# Minibinder design against a DUF934 protein

The target is a DUF934 domain-containing protein from Ancalomicrobiaceae.

Target sequence: MSDIFRDGAFQPDTRPILADDAAVGAGAVFVSKARFLAERAALRPRGADVGVVLEPGDRLDDLAEDLAWIGALAVDFPKFGDGRGYSLARLARDRYGFTGEIRAIGDILLDQVEALLRVGFDTLVITHAPTRARLAAGLVPNLAVRYQPVGVDGETAVPGRPWVFRR

Starting binder: MSAEELVDKLVEMVKNGAPSEEMFAVAHEAAEKGSPKELYDLLKEKAGDDEEVYNKVWFALFHGNLDNEEYMDYFLAQ

This is the structural model for those sequences.
Amino acid sequence: MSDIFRDGAFQPDTRPILADDAAVGAGAVFVSKARFLAERAALRPRGADVGVVLEPGDRLDDLAEDLAWIGALAVDFPKFGDGRGYSLARLARDRYGFTGEIRAIGDILLDQVEALLRVGFDTLVITHAPTRARLAAGLVPNLAVRYQPVGVDGETAVPGRPWVFRR
Amino acid sequence: MSAEELVDKLVEMVKNGAPSEEMFAVAHEAAEKGSPKELYDLLKEKAGDDEEVYNKVWFALFHGNLDNEEYMDYFLAQ
Repeated sequence: MSDIFRDGAFQPDTRPILADDAAVGAGAVFVSKARFLAERAALRPRGADVGVVLEPGDRLDDLAEDLAWIGALAVDFPKFGDGRGYSLARLARDRYGFTGEIRAIGDILLDQVEALLRVGFDTLVITHAPTRARLAAGLVPNLAVRYQPVGVDGETAVPGRPWVFRR
Repeated sequence: MSAEELVDKLVEMVKNGAPSEEMFAVAHEAAEKGSPKELYDLLKEKAGDDEEVYNKVWFALFHGNLDNEEYMDYFLAQ
């Protein structure tokens, strides 16, 4: 059974990624960006059940109006250190005001978790066992200090953001 | 150490397999010495065509400065 890390805990994944030739059944799904663009009129009535998978080189401007109605974005991280995936999440949250789920998928390791959460991801798909163990124990490097605004380092966590994290 | 010397150190650390936490500390110090543009330009110059060096130093500079929104946003825009 696949799972996701969200709200500080692992929980069941209820939004599968559909193959491009699979029928869109009931319930929440992710589709590829290419499929979404080709079928968006037919998908529109599903509303927030629709999620879109993005690759690092994808743009958001051709989804701009759809961000008002879809429920989720998934961003693929095929390589460590490719900054374009982080940029997509930051842009979705800050420029387009997207409040739905933003999910990181692909090759996700512990060193990336703080940065992913900071830029607006709220859901992580983690397959690397040591990283899973650390997250299950509540160990996210440096995030707890920045989220607890008793410090004087000049950065303050934004209360009430849907990606709010615990230590 | 100067900003340039700190970026040189980051490049060497990638080539020597240094732990990420050590790289984040060096990257944070670099941001105290140079602007985001200056450090990004140095990164491009020093990494050349080496994709692994570019990606790992880019991430170190990005992650080491998450508490500086202007700096973070500059790196995300590149």

All structures and binding effects described here are predicted by computation, not measured in a laboratory.

## Binder helices 4 and 5

The first mutant combines K56F and M72H. In the starting binder, the initial incumbent, Lys56 on helix 4 lies against target Phe80, and Met72 on helix 5 against target Arg118. The result is a large predicted loss, with no reliable binding mode. Both changes swap a flexible chain for a rigid ring, which may fit poorly, but their effects cannot be separated.

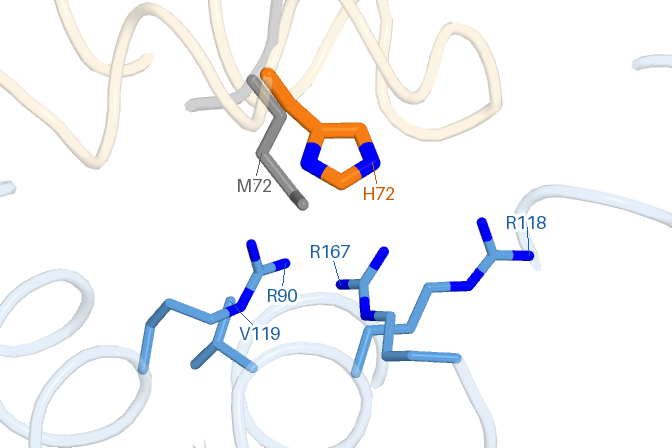
M72H near target Arg90, Arg118 and Val119, with the old side chain in gray, the new one in orange and target residues in blue. Here and below, any dashes link polar atoms that lie close in one sampled model; only those that persist from model to model count as bonds in the text.

L76Q alters a helix 5 leucine that rests on target Tyr86, Ser87 and Arg90 and hydrogen-bonds to Ser87 through its backbone. Predicted affinity decreases. The mutant cannot be placed with confidence, but a polar amide is probably a poor substitute for leucine against the tyrosine ring.

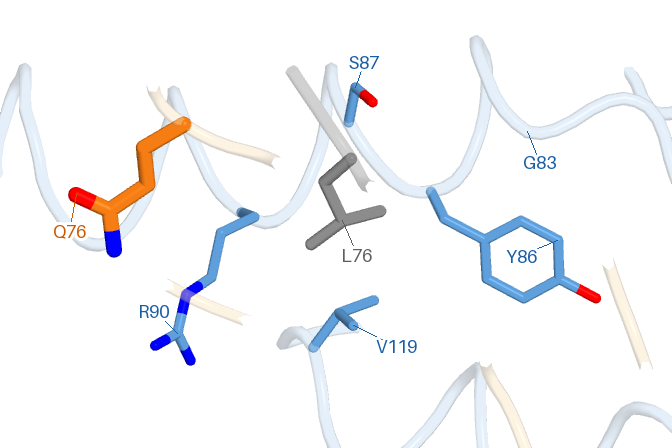
L76Q laid onto the earlier design's pose, with target Tyr86, Ser87, Arg90 and Val119.

N55Q, F62W and L66I come together. On helix 4, Asn55 touches target Gly81, while Phe62 covers target Tyr86, Ala115 and Val119. Leu66, in the following loop, meets target Glu114, Ala115 and Arg118, with a backbone hydrogen bond to the last. The mutant is inferior by the score, and its placement is uncertain. Extra bulk or altered branching could disturb the fit at any of these sites.

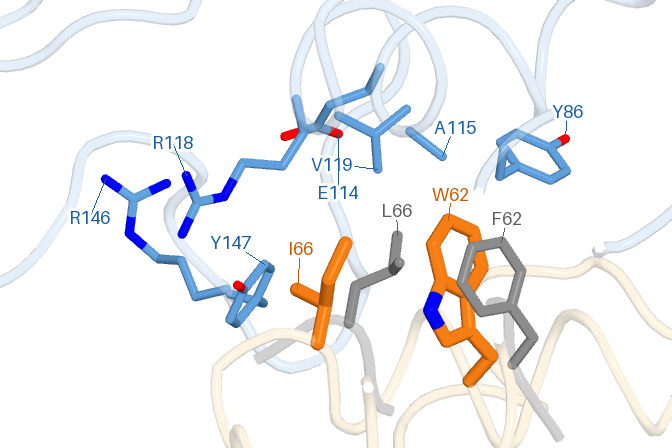
L66I and F62W beside target Tyr86, Glu114, Ala115, Arg118 and Val119.

## Binder positions 62 and 63

H63R replaces a helix 4 histidine that sits against target Ala115. It brings a predicted gain and becomes the incumbent. Arg63 forms a salt bridge with target Glu114 and a hydrogen bond to the backbone of target Asp111. The binder shifts, bringing its Phe24 onto Asp111, while its Phe59 loses packing on target Ala115 and its Leu76 on target Ser87. A long, positive side chain likely suits this acidic patch.

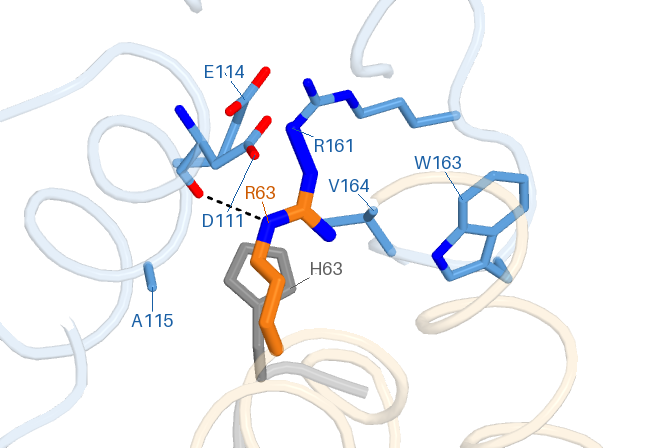
H63R with target Asp111, Glu114 and Ala115.

R63K exchanges that arginine, linked to target Glu114 and Asp111, for the other long cation. The change is predicted to be neutral, and the incumbent keeps arginine. Lys63 lies along Glu114 and retains the salt bridge without the backbone hydrogen bond, suggesting that the charge pair matters more.

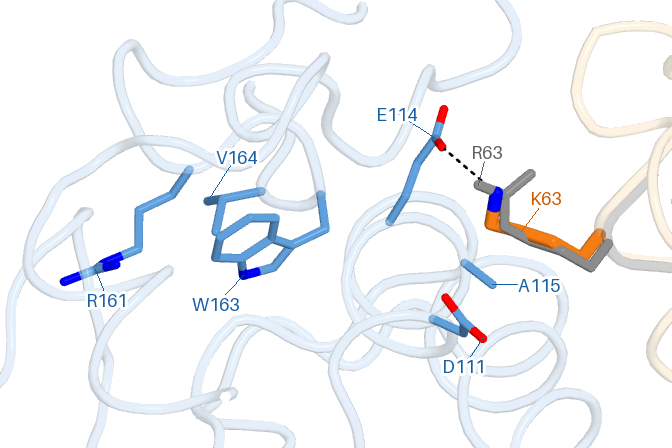
R63K with target Asp111, Glu114 and Ala115.

F62S removes the binder ring that covers target Tyr86, Ala115 and Val119. Predicted affinity decreases sharply, and no dependable pose emerges. Serine is presumably too small and polar to cover this hydrophobic surface.

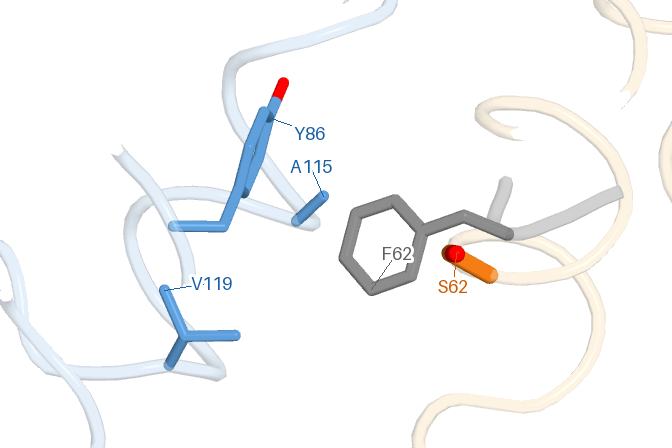
F62S facing target Tyr86, Ala115 and Val119.

## Binder helix 2 and the surroundings of target Tyr86

E21D shortens a helix 2 glutamate that only grazes target Trp163. Predicted affinity is essentially unchanged, so the incumbent stays. Asp21 has no lasting contact with the target, and the original touch seems to contribute little.

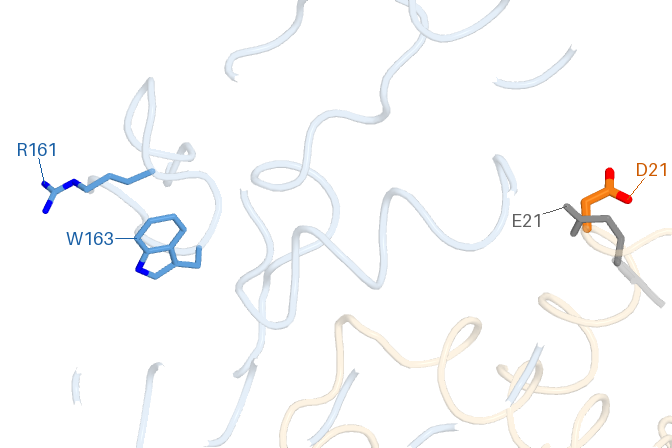
E21D near target Arg161 and Trp163.

E21H and L76F pair a change at that same peripheral glutamate with one at the binder leucine lying on target Tyr86 and Arg90. The mutant is predicted to be strongly deleterious, and it finds no convincing pose. Since position 21 hardly reaches the target, crowding by the larger Phe76 is the likelier cause, though it is not tested alone.

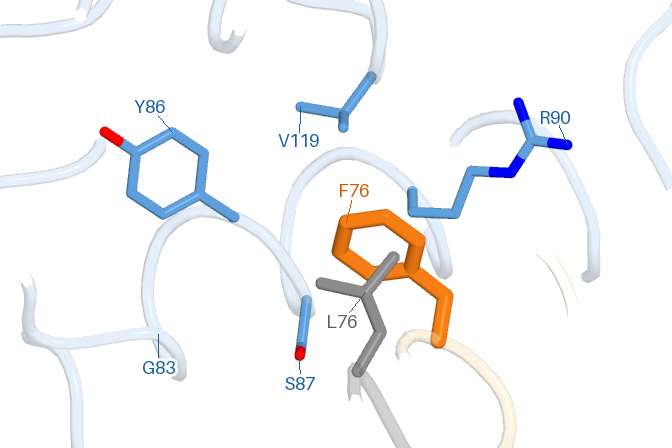
L76F among target Gly83, Tyr86, Ser87, Arg90 and Val119.

The next mutant carries H28L, K56R and F62L. His28 on helix 2 has no stable target contact, Lys56 leans on target Phe80, and Phe62 covers the patch around target Tyr86. This set gives a predicted loss. Leu28 stays clear of the target and Arg56 still meets Phe80, but Leu62 only brushes Tyr86 and target Ala115.

The binder also moves. Its Arg63 loses the links to target Asp111 and Glu114, its Phe24 leaves Asp111, and its Glu51 approaches the like-charged target Asp82. New contacts from binder Asp67 to target Arg146 and binder Leu76 to target Val119 apparently do not compensate. Poorer filling at position 62 is a plausible trigger.

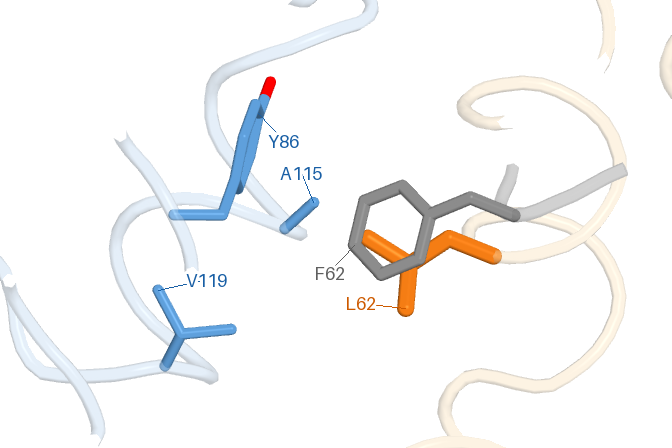
F62L facing target Tyr86, Ala115 and Val119.

W58L and E69I alter a helix 4 tryptophan resting on target Gly83 and Tyr86, and a helix 5 glutamate paired with target Arg90. The mutant is far inferior by the score, with no trustworthy placement. It gives up both a broad aromatic surface and a charge pair, and either could be responsible.

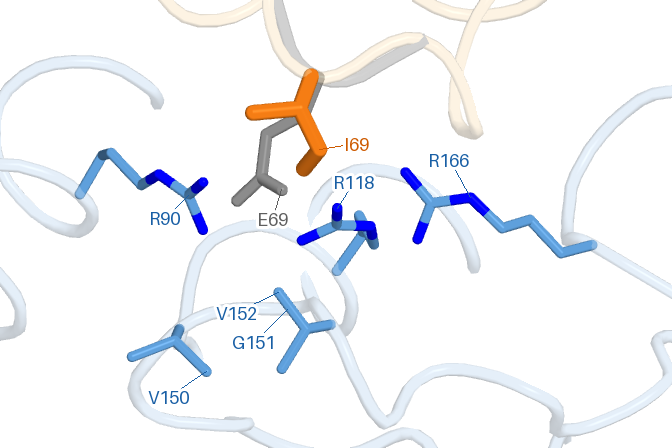
E69I laid onto the earlier design's pose, near target Arg90, Arg118 and Val150.

H28N changes only the helix 2 histidine, which makes no persistent contact with the target. There is no appreciable predicted gain or loss, and the change is not kept. Asn28 is likewise out of contact, which probably explains the indifference.

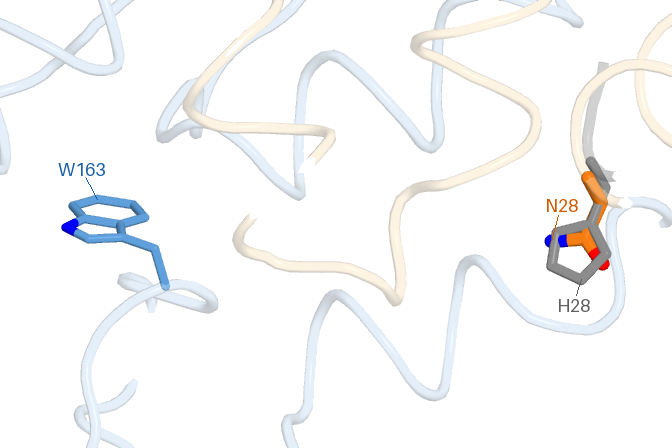
H28N with target Trp163.

E21F and F62Q replace the binder glutamate at the edge of target Trp163 and the phenylalanine over target Tyr86, Ala115 and Val119. A large predicted loss follows, and the binding mode is unresolved. A polar residue at 62 would be expected to hurt, as serine does, although Phe21 may contribute.

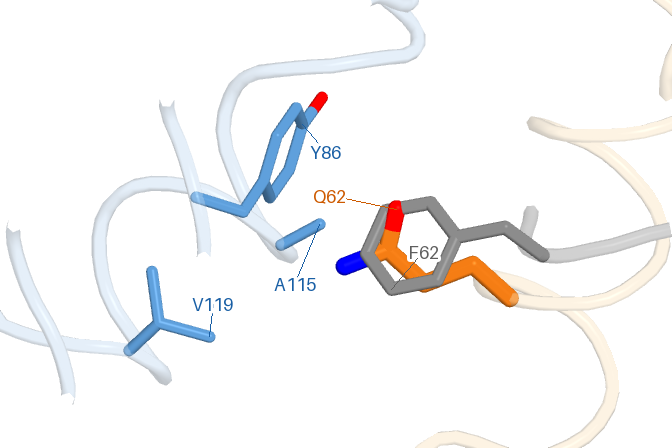
F62Q facing target Tyr86, Ala115 and Val119.

## Contacts with target Arg90, Arg118 and Phe80

M72S and D73G trim adjacent helix 5 residues: Met72 lies against target Arg118, and Asp73 forms a salt bridge with target Arg90. The pair is predicted to be beneficial, and both changes enter the incumbent. Neither new residue holds a target contact. The binder settles differently, with its Asp67 now paired with Arg118, while the hydrogen bonds from its Arg63 to the target Asp111 backbone and from its Leu66 backbone to Arg118 disappear. Removing bulk may permit the new salt bridge, but the contacts do not clearly explain the gain.

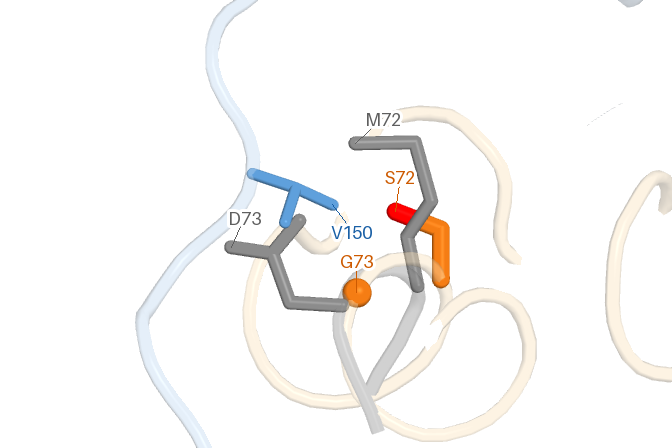
M72S and D73G, with the old binder laid onto the new pose and target Val150 shown.

K44Y and E52G change a helix 3 lysine with no regular target contact and a helix 4 glutamate that now rests on target Phe80. Predicted affinity decreases steeply. The pose shifts, and neither Tyr44 nor Gly52 engages the target. Glycine gives up the Phe80 contact and may loosen helix 4, although an effect of Tyr44 on the fold cannot be excluded.

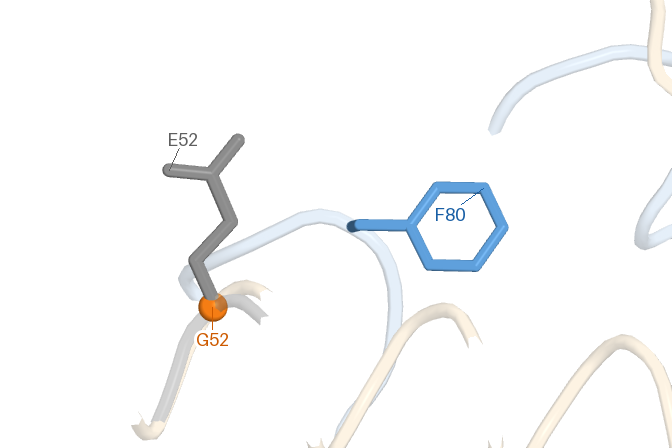
E52G beside target Phe80.

A27G, R63K and G73D are made together. Binder Ala27, on helix 2, and Gly73 have no steady target contacts, while Arg63 pairs with target Glu114. This mutant is superior by the score and takes over as incumbent. In an adjusted pose, Gly27 remains out of contact, Lys63 keeps the Glu114 salt bridge, and the restored Asp73 pairs with target Arg90 again. Because R63K alone was neutral earlier, that recovered pair is an attractive explanation, but no mutant isolates it.

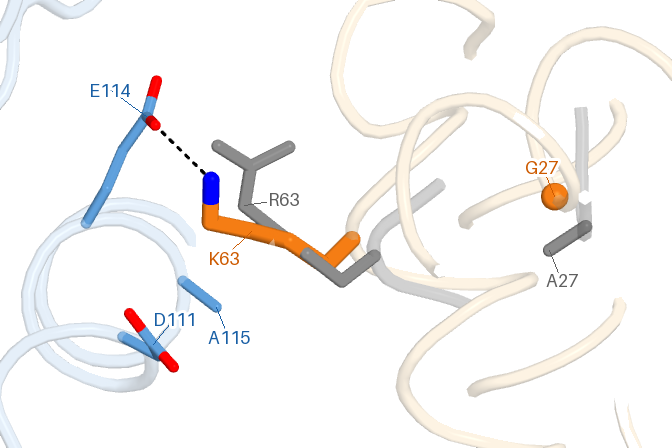
R63K and A27G, with target Asp111, Glu114 and Ala115.

D73N and L76V alter the binder aspartate paired with target Arg90 and the leucine now touching target Tyr86, Arg90 and Val119. Together they are predicted to be highly deleterious. Asn73 offers Arg90 a hydrogen bond in place of the salt bridge. Val76 keeps its Arg90 contact and backbone bond to target Ser87 but no longer reaches Tyr86 or Val119.

Farther away, binder Phe59 gains contact with target Phe80, but binder Glu52 and Asn55 leave that ring, and Asn55 loses its hydrogen bond to the target Gly81 backbone. An earlier incumbent managed without a charge at 73, so the shorter Val76 is the stronger suspect.

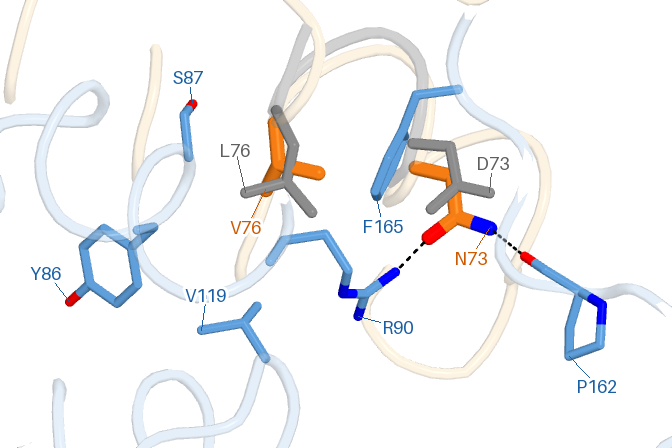
L76V and D73N with target Tyr86, Ser87, Arg90 and Val119.

F59H replaces a helix 4 phenylalanine that contacts target Tyr86, Asp111, Gln112 and Ala115. The predicted loss is large. His59 touches target Phe80, Tyr86 and Gln112 and hydrogen-bonds to Tyr86, but misses Asp111 and Ala115. Binder Glu52 and Asn55 again release Phe80, and the Asn55 bond to target Gly81 is lost. The new hydrogen bond seemingly cannot replace the packing of a larger, nonpolar ring.

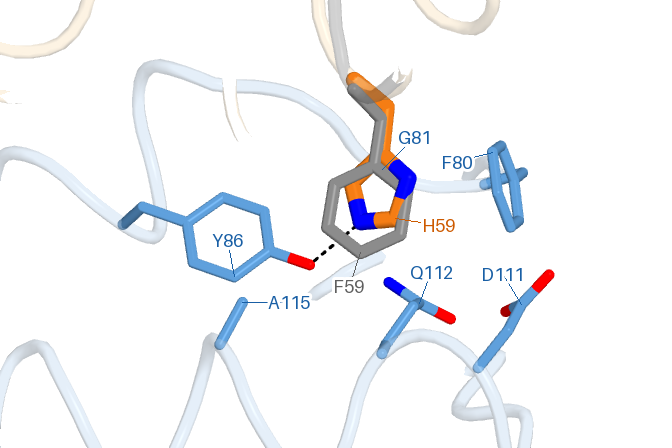
F59H among target Phe80, Tyr86, Asp111, Gln112 and Ala115.

## The whole interface

The best design overall is the incumbent produced by A27G, R63K and G73D. It differs from the start by A27G, H63K and M72S, shows a large predicted gain over it, and has a confidently modelled interface.

Final binder: MSAEELVDKLVEMVKNGAPSEEMFAVGHEAAEKGSPKELYDLLKEKAGDDEEVYNKVWFALFKGNLDNEEYSDYFLAQ

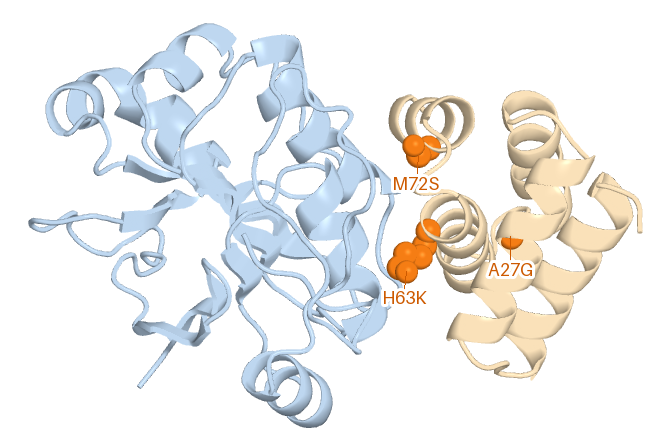
The final complex, with the target in pale blue, the binder in pale orange and side chains that differ from the start as orange spheres.

The predictions favor a hydrophobic core around target Tyr86, made of phenylalanines at binder positions 59 and 62 and leucine at 76. Single polar replacements at each of these lower predicted affinity, and mutants with hydrophobic residues of other sizes at 62 or 76 also fare worse, though always alongside other changes. Binder Trp58 adds to this core, and Leu66 covers target Glu114, Ala115 and Arg118; neither is tested alone.

Around the core, the predictions favor complementary charges. The clearest case is lysine or arginine at binder position 63, facing target Glu114. Aspartates at binder positions 67 and 73 pair with target Arg118 and Arg90, though their separate worth is less certain, and a small serine is accommodated at 72. At the edges, binder Glu52, Asn55 and Lys56 hold the target loop containing Phe80 and Gly81, while binder Ser20 and Phe24 meet target Asp111.

Conservative changes at binder positions 21 and 28 offer little. The changes to avoid, by these predictions, are those that make the core polar, resize its side chains or pull helix 4 away from target Phe80.